User: An exposed edge of a β-sheet offers backbone hydrogen bonds, but water satisfies those too, so what can a binder's side chains add? My target is an FR47-like protein from Lachnoanaerobaculum.

Target sequence: MKGHAHFFAWRDGEIIGDVSLSGLPRRMNHRAELGITVLKSEWNKGLGSRLLKMAIEYAKSHGIEIINLEVRSDNFRAIHVYEKFGFRKIGTSFAYFKIGDSYIDFDIIYLDLR

Starting minibinder: MKLSREEAIELAKKAIEQVKERAEKDEDPFDFRPIFPEDVSNAKILGPENDGGKITYFFLVEEN

Predicted structure:
């Protein structure tokens, strides 16, 4: 795919979640990066899984073969959802974020749709 | 129930503004910098869903 696709969930005048797929250039255009956000009050109600399903179906229909993303290593809830959908861990990017004097590690994960 | 094309575009603009605002307030748990659409003329509603008596709208914006 070329460009970007962004799904939004809207309720009562506010966005309660979103998911994006961003295509990669030229020789990587069979790949996409995924980003997903769910409003904290909506956690554990299935919205993240719903959005992720929409993005994966979109990816399949637009020639995407590999989806990758980075997720905080301590976000076990999100990691569990990704694993349920077939994502697998490649490795950990240590100290991926620096916020103040603290470091946040991220797991690098991917979904192979082939 | 369908929204008009113009209503879908306006909703998409509001949605993008809210997501950007939340990211600036560090309320985004993924803390990635999503690429936000600049052109929302392709916005479309994927349909409402009833979730325990609350109506949730899903919509899609594509940008090339």
């Amino acid at each position: 795919m070329k460009g970007h696709a962004h799904f939004f969930a809207w309720r009562d005048g506010e966005i309660i979640g979103d998911v994006s797929l961003s295509g990669l250039p030229r020789r990587m255009n069979h790949r996409a990066e995924l980003g997903i956000t769910v409003l904290k009050s909506e956690w554990n109600k299935g919205l993240g899984s719903r959005l992720l399903k929409m993005a994966i179906e979109y990816a399949k229909s637009h020639g995407i073969e590999i989806i990758n993303l980075e997720v905080r290593s301590d976000n076990f809830r999100a990691i569990h959802v990704y694993e349920k959908f077939g994502f697998r861990k490649i490795g950990t990017s240590f100290a991926y974020f620096k916020i103040g004097d603290s470091y946040i590690d991220f797991d690098i994960i991917y979904l192979d749709l082939r | 129930m369908k929204l008009s094309r113009e209503e879908a575009i306006e909703l998409a603009k509001k949605a993008i503004e809210q997501v950007k605002e939340r990211a600036e307030k560090d309320e985004d748990p993924f803390d990635f910098r999503p690429i936000f659409p600049e052109d929302v003329s392709n916005a479309k509603i994927l349909g409402p869903e009833n979730d325990g008596g609350k109506i949730t709208y899903f919509f899609l914006v594509e940008e090339n």

Advisor: They can bury greasy surface and pair charges. Here the binder's second strand runs along the target's strand from His4 to Trp10, while its helix covers target Phe8, Trp10 and Ile15. Every structure and outcome here is a prediction, with no measured affinity behind it.

User: Is binding preserved in the mutant with Ile16→Ala, Pro37→Leu and Glu63→Lys?

Advisor: Yes, essentially preserved in the prediction, and the running best stays. Shortening helix position 16 gives up contact with target Phe8. Loop residue Leu37 rests on target His6 as proline did, and Lys63 keeps the backbone hydrogen bond to target His4, which needs no particular side chain.

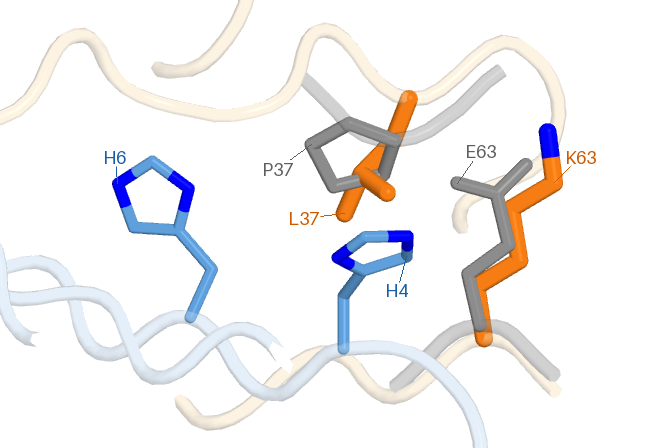
Glu63→Lys and Pro37→Leu by target His4 and His6, with old side chains gray, new ones orange and target residues blue. Here and below, any dashes link polar atoms that lie close in one sampled model; only those that persist from model to model count as bonds in the text.

User: Do Asp31→Pro and Tyr57→Phe make the binder less effective?

Advisor: No, it is predicted to be about equally effective, so neither is kept. Loop residue Asp31 only grazed target Phe97, whereas proline lies against target Glu70, Tyr96, Phe97 and Phe106, without evident benefit. Phe57 keeps the strand's backbone bond and packing with target Trp10, suggesting the hydroxyl is dispensable.

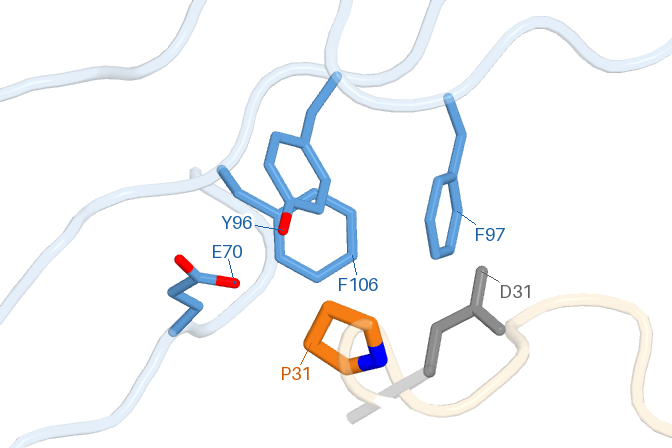
Asp31→Pro near target Glu70, Tyr96, Phe97 and Phe106, with the old binder laid onto the new pose.

User: Tag the Thr56→Lys, Leu60→Ala mutant: better, worse or tie.

Advisor: Worse, as computed, with no reliable placement of the binder. In the second strand, Thr56 touched target Ala9 and hydrogen-bonded to Arg11, while Leu60 lay against target Ala5, Phe7 and Tyr58. Lysine may be repelled by the arginine, and alanine may leave a hollow; either could be responsible.

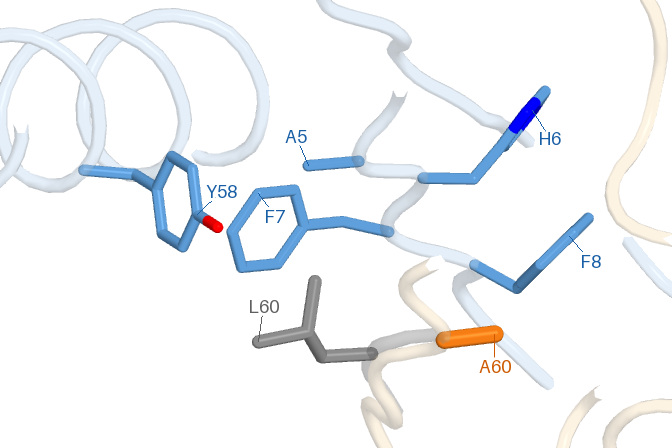
Leu60→Ala amid target Ala5, Phe7 and Tyr58.

User: True or false: with Asp31→Asn, Ala43→Val and Thr56→Ile, the binder no longer binds as well as the running best.

Advisor: False; it is predicted to bind better, and all three are carried forward. Ile56 trades threonine's hydrogen bond for packing against target Ala9, Arg11 and Ile16. Asn31 only brushes target Ile36, and Val43, in the first strand, makes no lasting contact. The added nonpolar surface at 56 is a plausible cause, but it isn't isolated.

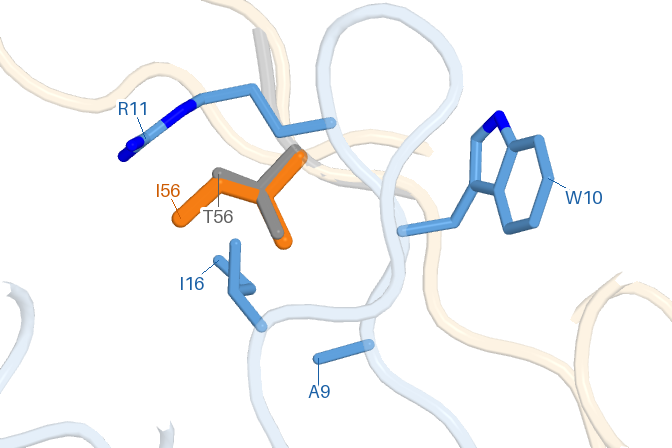
Thr56→Ile beside target Ala9, Arg11 and Ile16.

User: Do Ile16→Val, Asp28→Lys and Ile56→Met favour binding or disfavour it?

Advisor: They disfavour it in the model and are dropped. Val16 still meets target Phe8, but reversing the charge at loop position 28 removes a salt bridge to target Arg72. Flexible Met56 touches only target Arg11, losing Ala9 and Ile16. Either loss might matter.

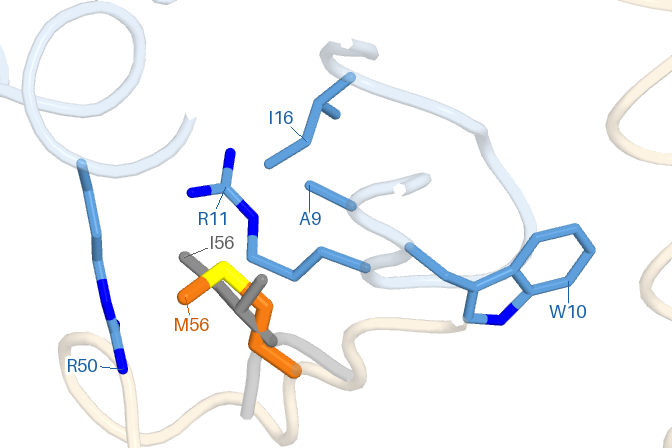
Ile56→Met near target Ala9, Arg11 and Ile16.

User: Is binding preserved with Phe32→Leu and Val61→Lys?

Advisor: No, predicted binding is greatly reduced, and no dependable complex emerges. The loop's Phe32 sat among target Glu70, Tyr96, Phe97 and Phe106, where leucine offers less surface. Val61 paired its backbone with target His6 and packed against Phe8, so lysine may force a charge into a greasy part of the strand pairing.

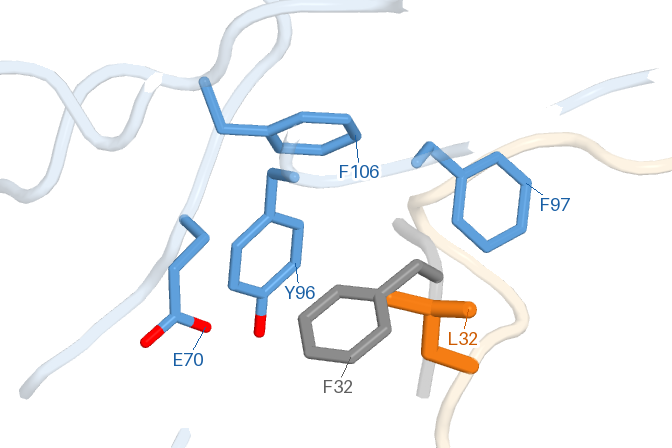
Phe32→Leu by target Glu70, Tyr96, Phe97 and Phe106.

User: Do Gln18→Asn, Arg33→Tyr and Phe58→Leu render the binder less effective?

Advisor: Yes, far less effective by prediction, with its position left uncertain. Binder Phe58 filled a pocket of target Ala9, Leu47, Arg50, Leu51 and Met54, which leucine may underfill. The helix's Gln18 hydrogen-bonded to the backbone of target Ile15, perhaps beyond asparagine's reach. Loop residue Arg33 had no stable contact to lose.

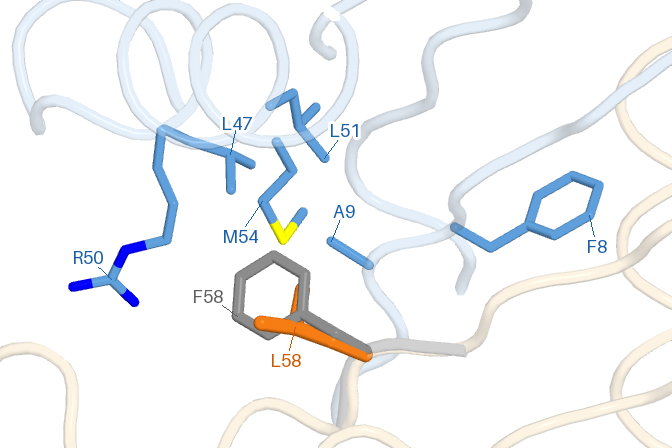
Phe58→Leu among target Ala9, Leu47, Arg50, Leu51 and Met54.

User: Better, worse or tie for Val61→Ile with Glu62→Asp?

Advisor: Worse in the prediction. Ile61 keeps valine's contacts with target His6 and Phe8, and Asp62 still hydrogen-bonds to target Tyr58 while also touching Ala5. Their strand neighbours lose contacts, Phe59 with target Ile15 and Leu60 with target Ala5, so the altered sizes may unsettle a close fit.

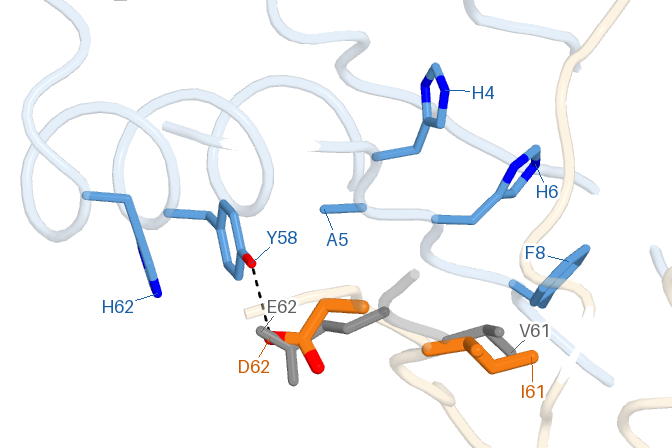
Val61→Ile and Glu62→Asp near target Ala5, His6, Phe8 and Tyr58.

User: True or false: Gly47→Asn with Pro48→Val binds less well than the running best.

Advisor: False; computed binding improves, making this the running best. Neither first-strand position had a steady contact, and now Asn47 merely skims target Arg50. Elsewhere Gln18 gains contact with target Trp10, while Ile56 loses target Ala9 and Ile16. The contacts don't explain the gain, though glycine and proline are poor strand formers, and replacing them may steady the binder's sheet.

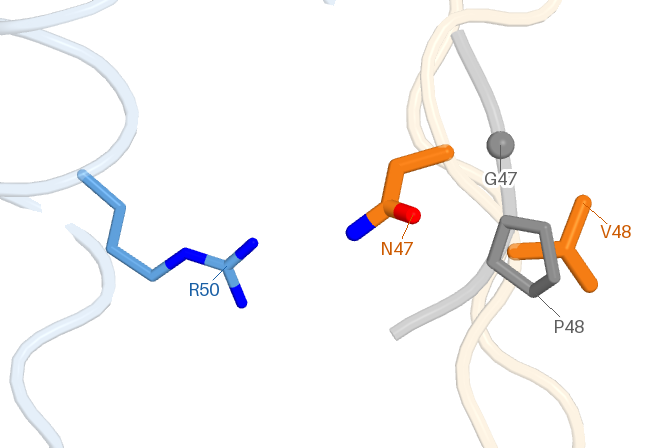
Gly47→Asn and Pro48→Val near target Arg50.

User: Do Ala15→Met and Arg22→Val favour binding or disfavour it?

Advisor: They strongly disfavour it in the model. Ala15 fitted against target Phe8 and Trp10, while Arg22 formed a salt bridge with target Glu14 and a hydrogen bond to the Ile15 backbone. Neither new helix residue holds a contact, and the binder shifts. Methionine is probably too bulky, and valine cannot make arginine's polar bonds.

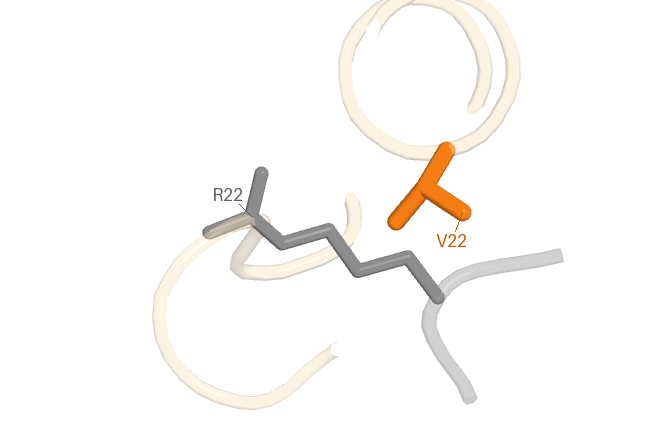
Arg22→Val, with the old binder laid onto the new pose and no target residue close enough to draw.

User: Is binding preserved with Ile16→Leu, Ile55→Val and Glu62→Ile?

Advisor: Yes, predicted binding is about the same, and the running best stands. Leu16 loosens its contact with target Phe8. Strand position 55 stays at the fringe of target Trp10, Arg11 and Asp12. Ile62 gives up the hydrogen bond to target Tyr58, so that bond appears dispensable.

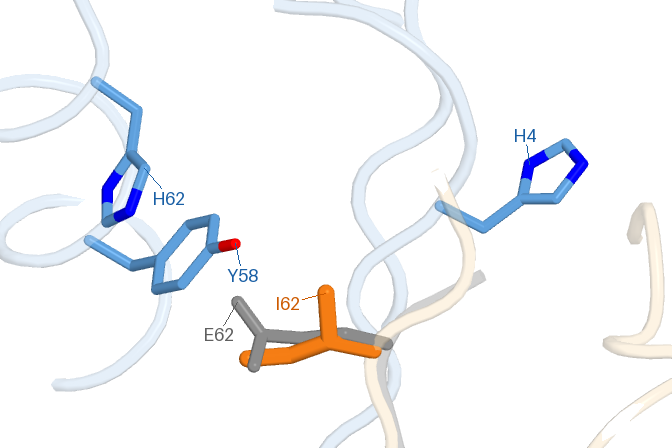
Glu62→Ile by target His4, Tyr58 and His62.

User: Do Pro29→Val and Val40→Pro make the binder less effective?

Advisor: No, more effective by prediction, and both are kept. Pro29 only grazed target Arg72, and neither new loop residue makes a lasting contact. Elsewhere Phe59 gains target Trp10 and Gln18 gains target Glu14, while other helix contacts fade. Proline restricts the backbone, so moving it may reshape the loop helpfully, but the contacts give no clear answer.

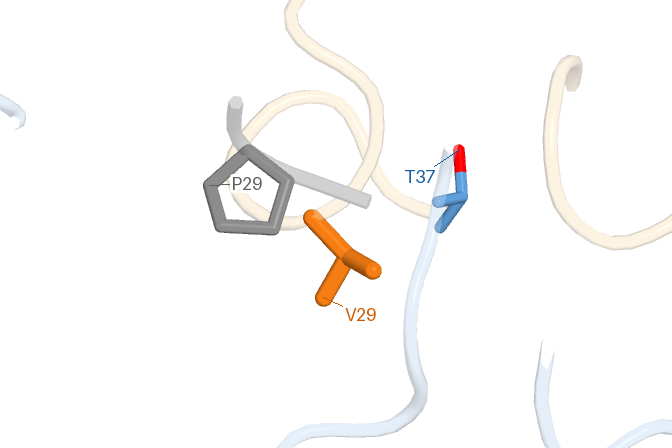
Pro29→Val near target Thr37.

User: Tag Glu27→Ser with Lys54→Ile: better, worse or tie.

Advisor: Worse, by a large predicted margin. Loop position 27 has no steady contact either way, and Ile54 in the second strand packs against target Arg11 as lysine did. Phe59 loses target Trp10, but that hardly explains so large a drop.

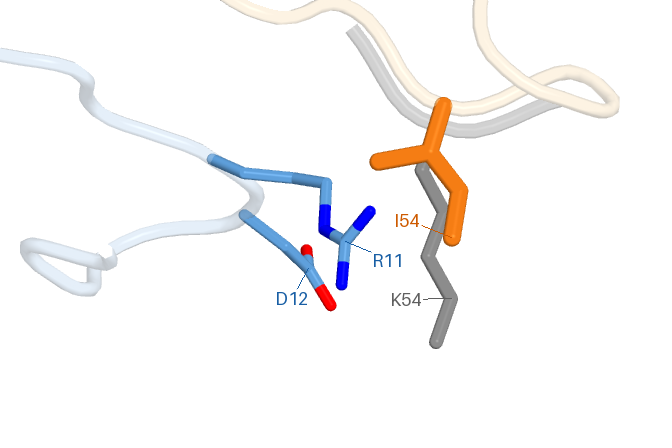
Lys54→Ile beside target Arg11 and Asp12.

User: True or false: with Val19→Ile, Glu49→Asp and Phe59→Met, the binder falls short of the running best.

Advisor: True, it is predicted to bind far less well, and it shifts on the target. Phe59 paired its backbone with target Phe8 and packed against Phe8 and Trp10; methionine meets target Phe7 and Tyr58 instead, suggesting disrupted strand pairing. The shorter Asp49 loses the first strand's salt bridge to target Arg50. The helix's Ile19 keeps target Phe8 and adds Asp18.

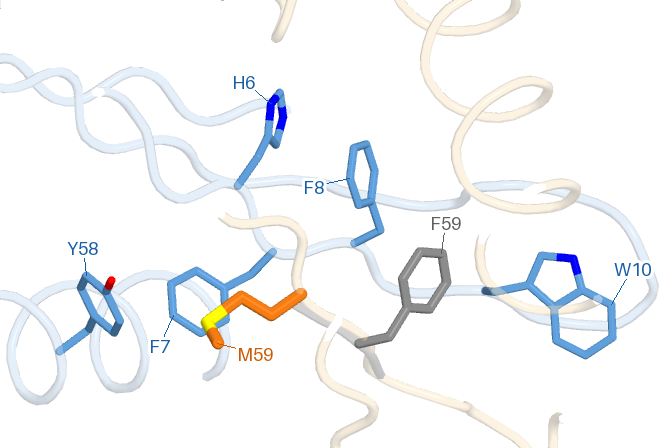
Phe59→Met amid target Phe7, Phe8, Trp10 and Tyr58.

User: Do Ile35→Leu, Tyr57→Asp and Glu63→Gln favour binding or disfavour it?

Advisor: They heavily disfavour it, as computed. Loop residue Leu35 keeps target His4 and adds Ser22, and Gln63 keeps its backbone bond to His4. Asp57 retains the backbone bond to target Trp10 but no longer covers its ring, and binder Ala15 and Gln18 lose that tryptophan too. Since phenylalanine was tolerated at 57, losing the aromatic ring is the likeliest cause.

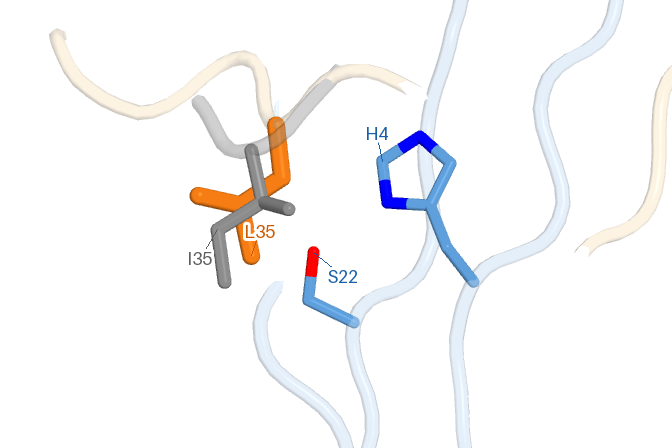
Ile35→Leu by target His4 and Ser22.

User: Is binding preserved with Pro34→Val and Leu46→Phe?

Advisor: No, predicted binding falls sharply. Loop position 34 remains marginal, brushing target Ser20 and now also Ser22 and Gly35. In the first strand, Phe46 keeps leucine's contact with target Phe7 and adds Met54. The contacts don't account for the decline; crowding or a looser loop might.

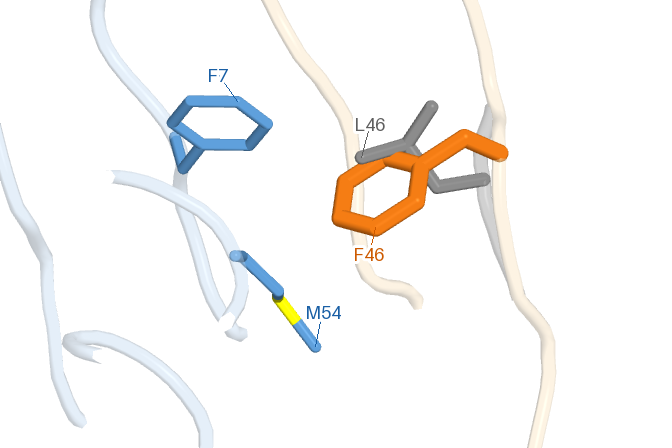
Leu46→Phe beside target Phe7 and Met54.

User: Which design comes out best overall?

Advisor: The one carrying Pro29→Val, Asp31→Asn, Val40→Pro, Ala43→Val, Gly47→Asn, Pro48→Val and Thr56→Ile. It is predicted to bind far better than the start, with a confidently modelled interface.

Final sequence: MKLSREEAIELAKKAIEQVKERAEKDEDVFNFRPIFPEDPSNVKILNVENDGGKIIYFFLVEEN

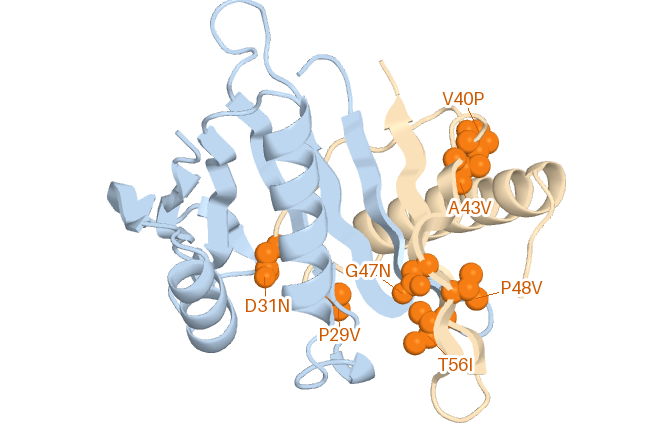
The whole final complex, target pale blue and binder pale orange, with side chains that differ from the start as orange spheres.

User: What does this target want from a binder?

Advisor: The predictions favour a strand whose backbone pairs with target His4, His6, Phe8 and Trp10 through binder positions 63, 61, 59 and 57. Along it, they favour aromatic rings at 57 and 59 against target Trp10, Phe58 in the pocket by target Leu47, Leu51 and Met54, and aliphatic Ile56, Leu60 and Val61.

In the binder's helix, they favour small Ala15 against target Phe8 and Trp10, with long, polar Gln18 and Arg22 reaching target Glu14 and the Ile15 backbone. Binder Glu49 and Asp51 complement target Arg50 and Arg11. Positions 16, 62 and 63 look more forgiving, and replacements away from the interface may help by shaping the binder.

The predictions argue against charges at 56, 57 or 61, shrinking 58 or 60, and bulk at 15, although each was tried alongside other replacements. Extra contacts alone do not reliably improve predicted binding.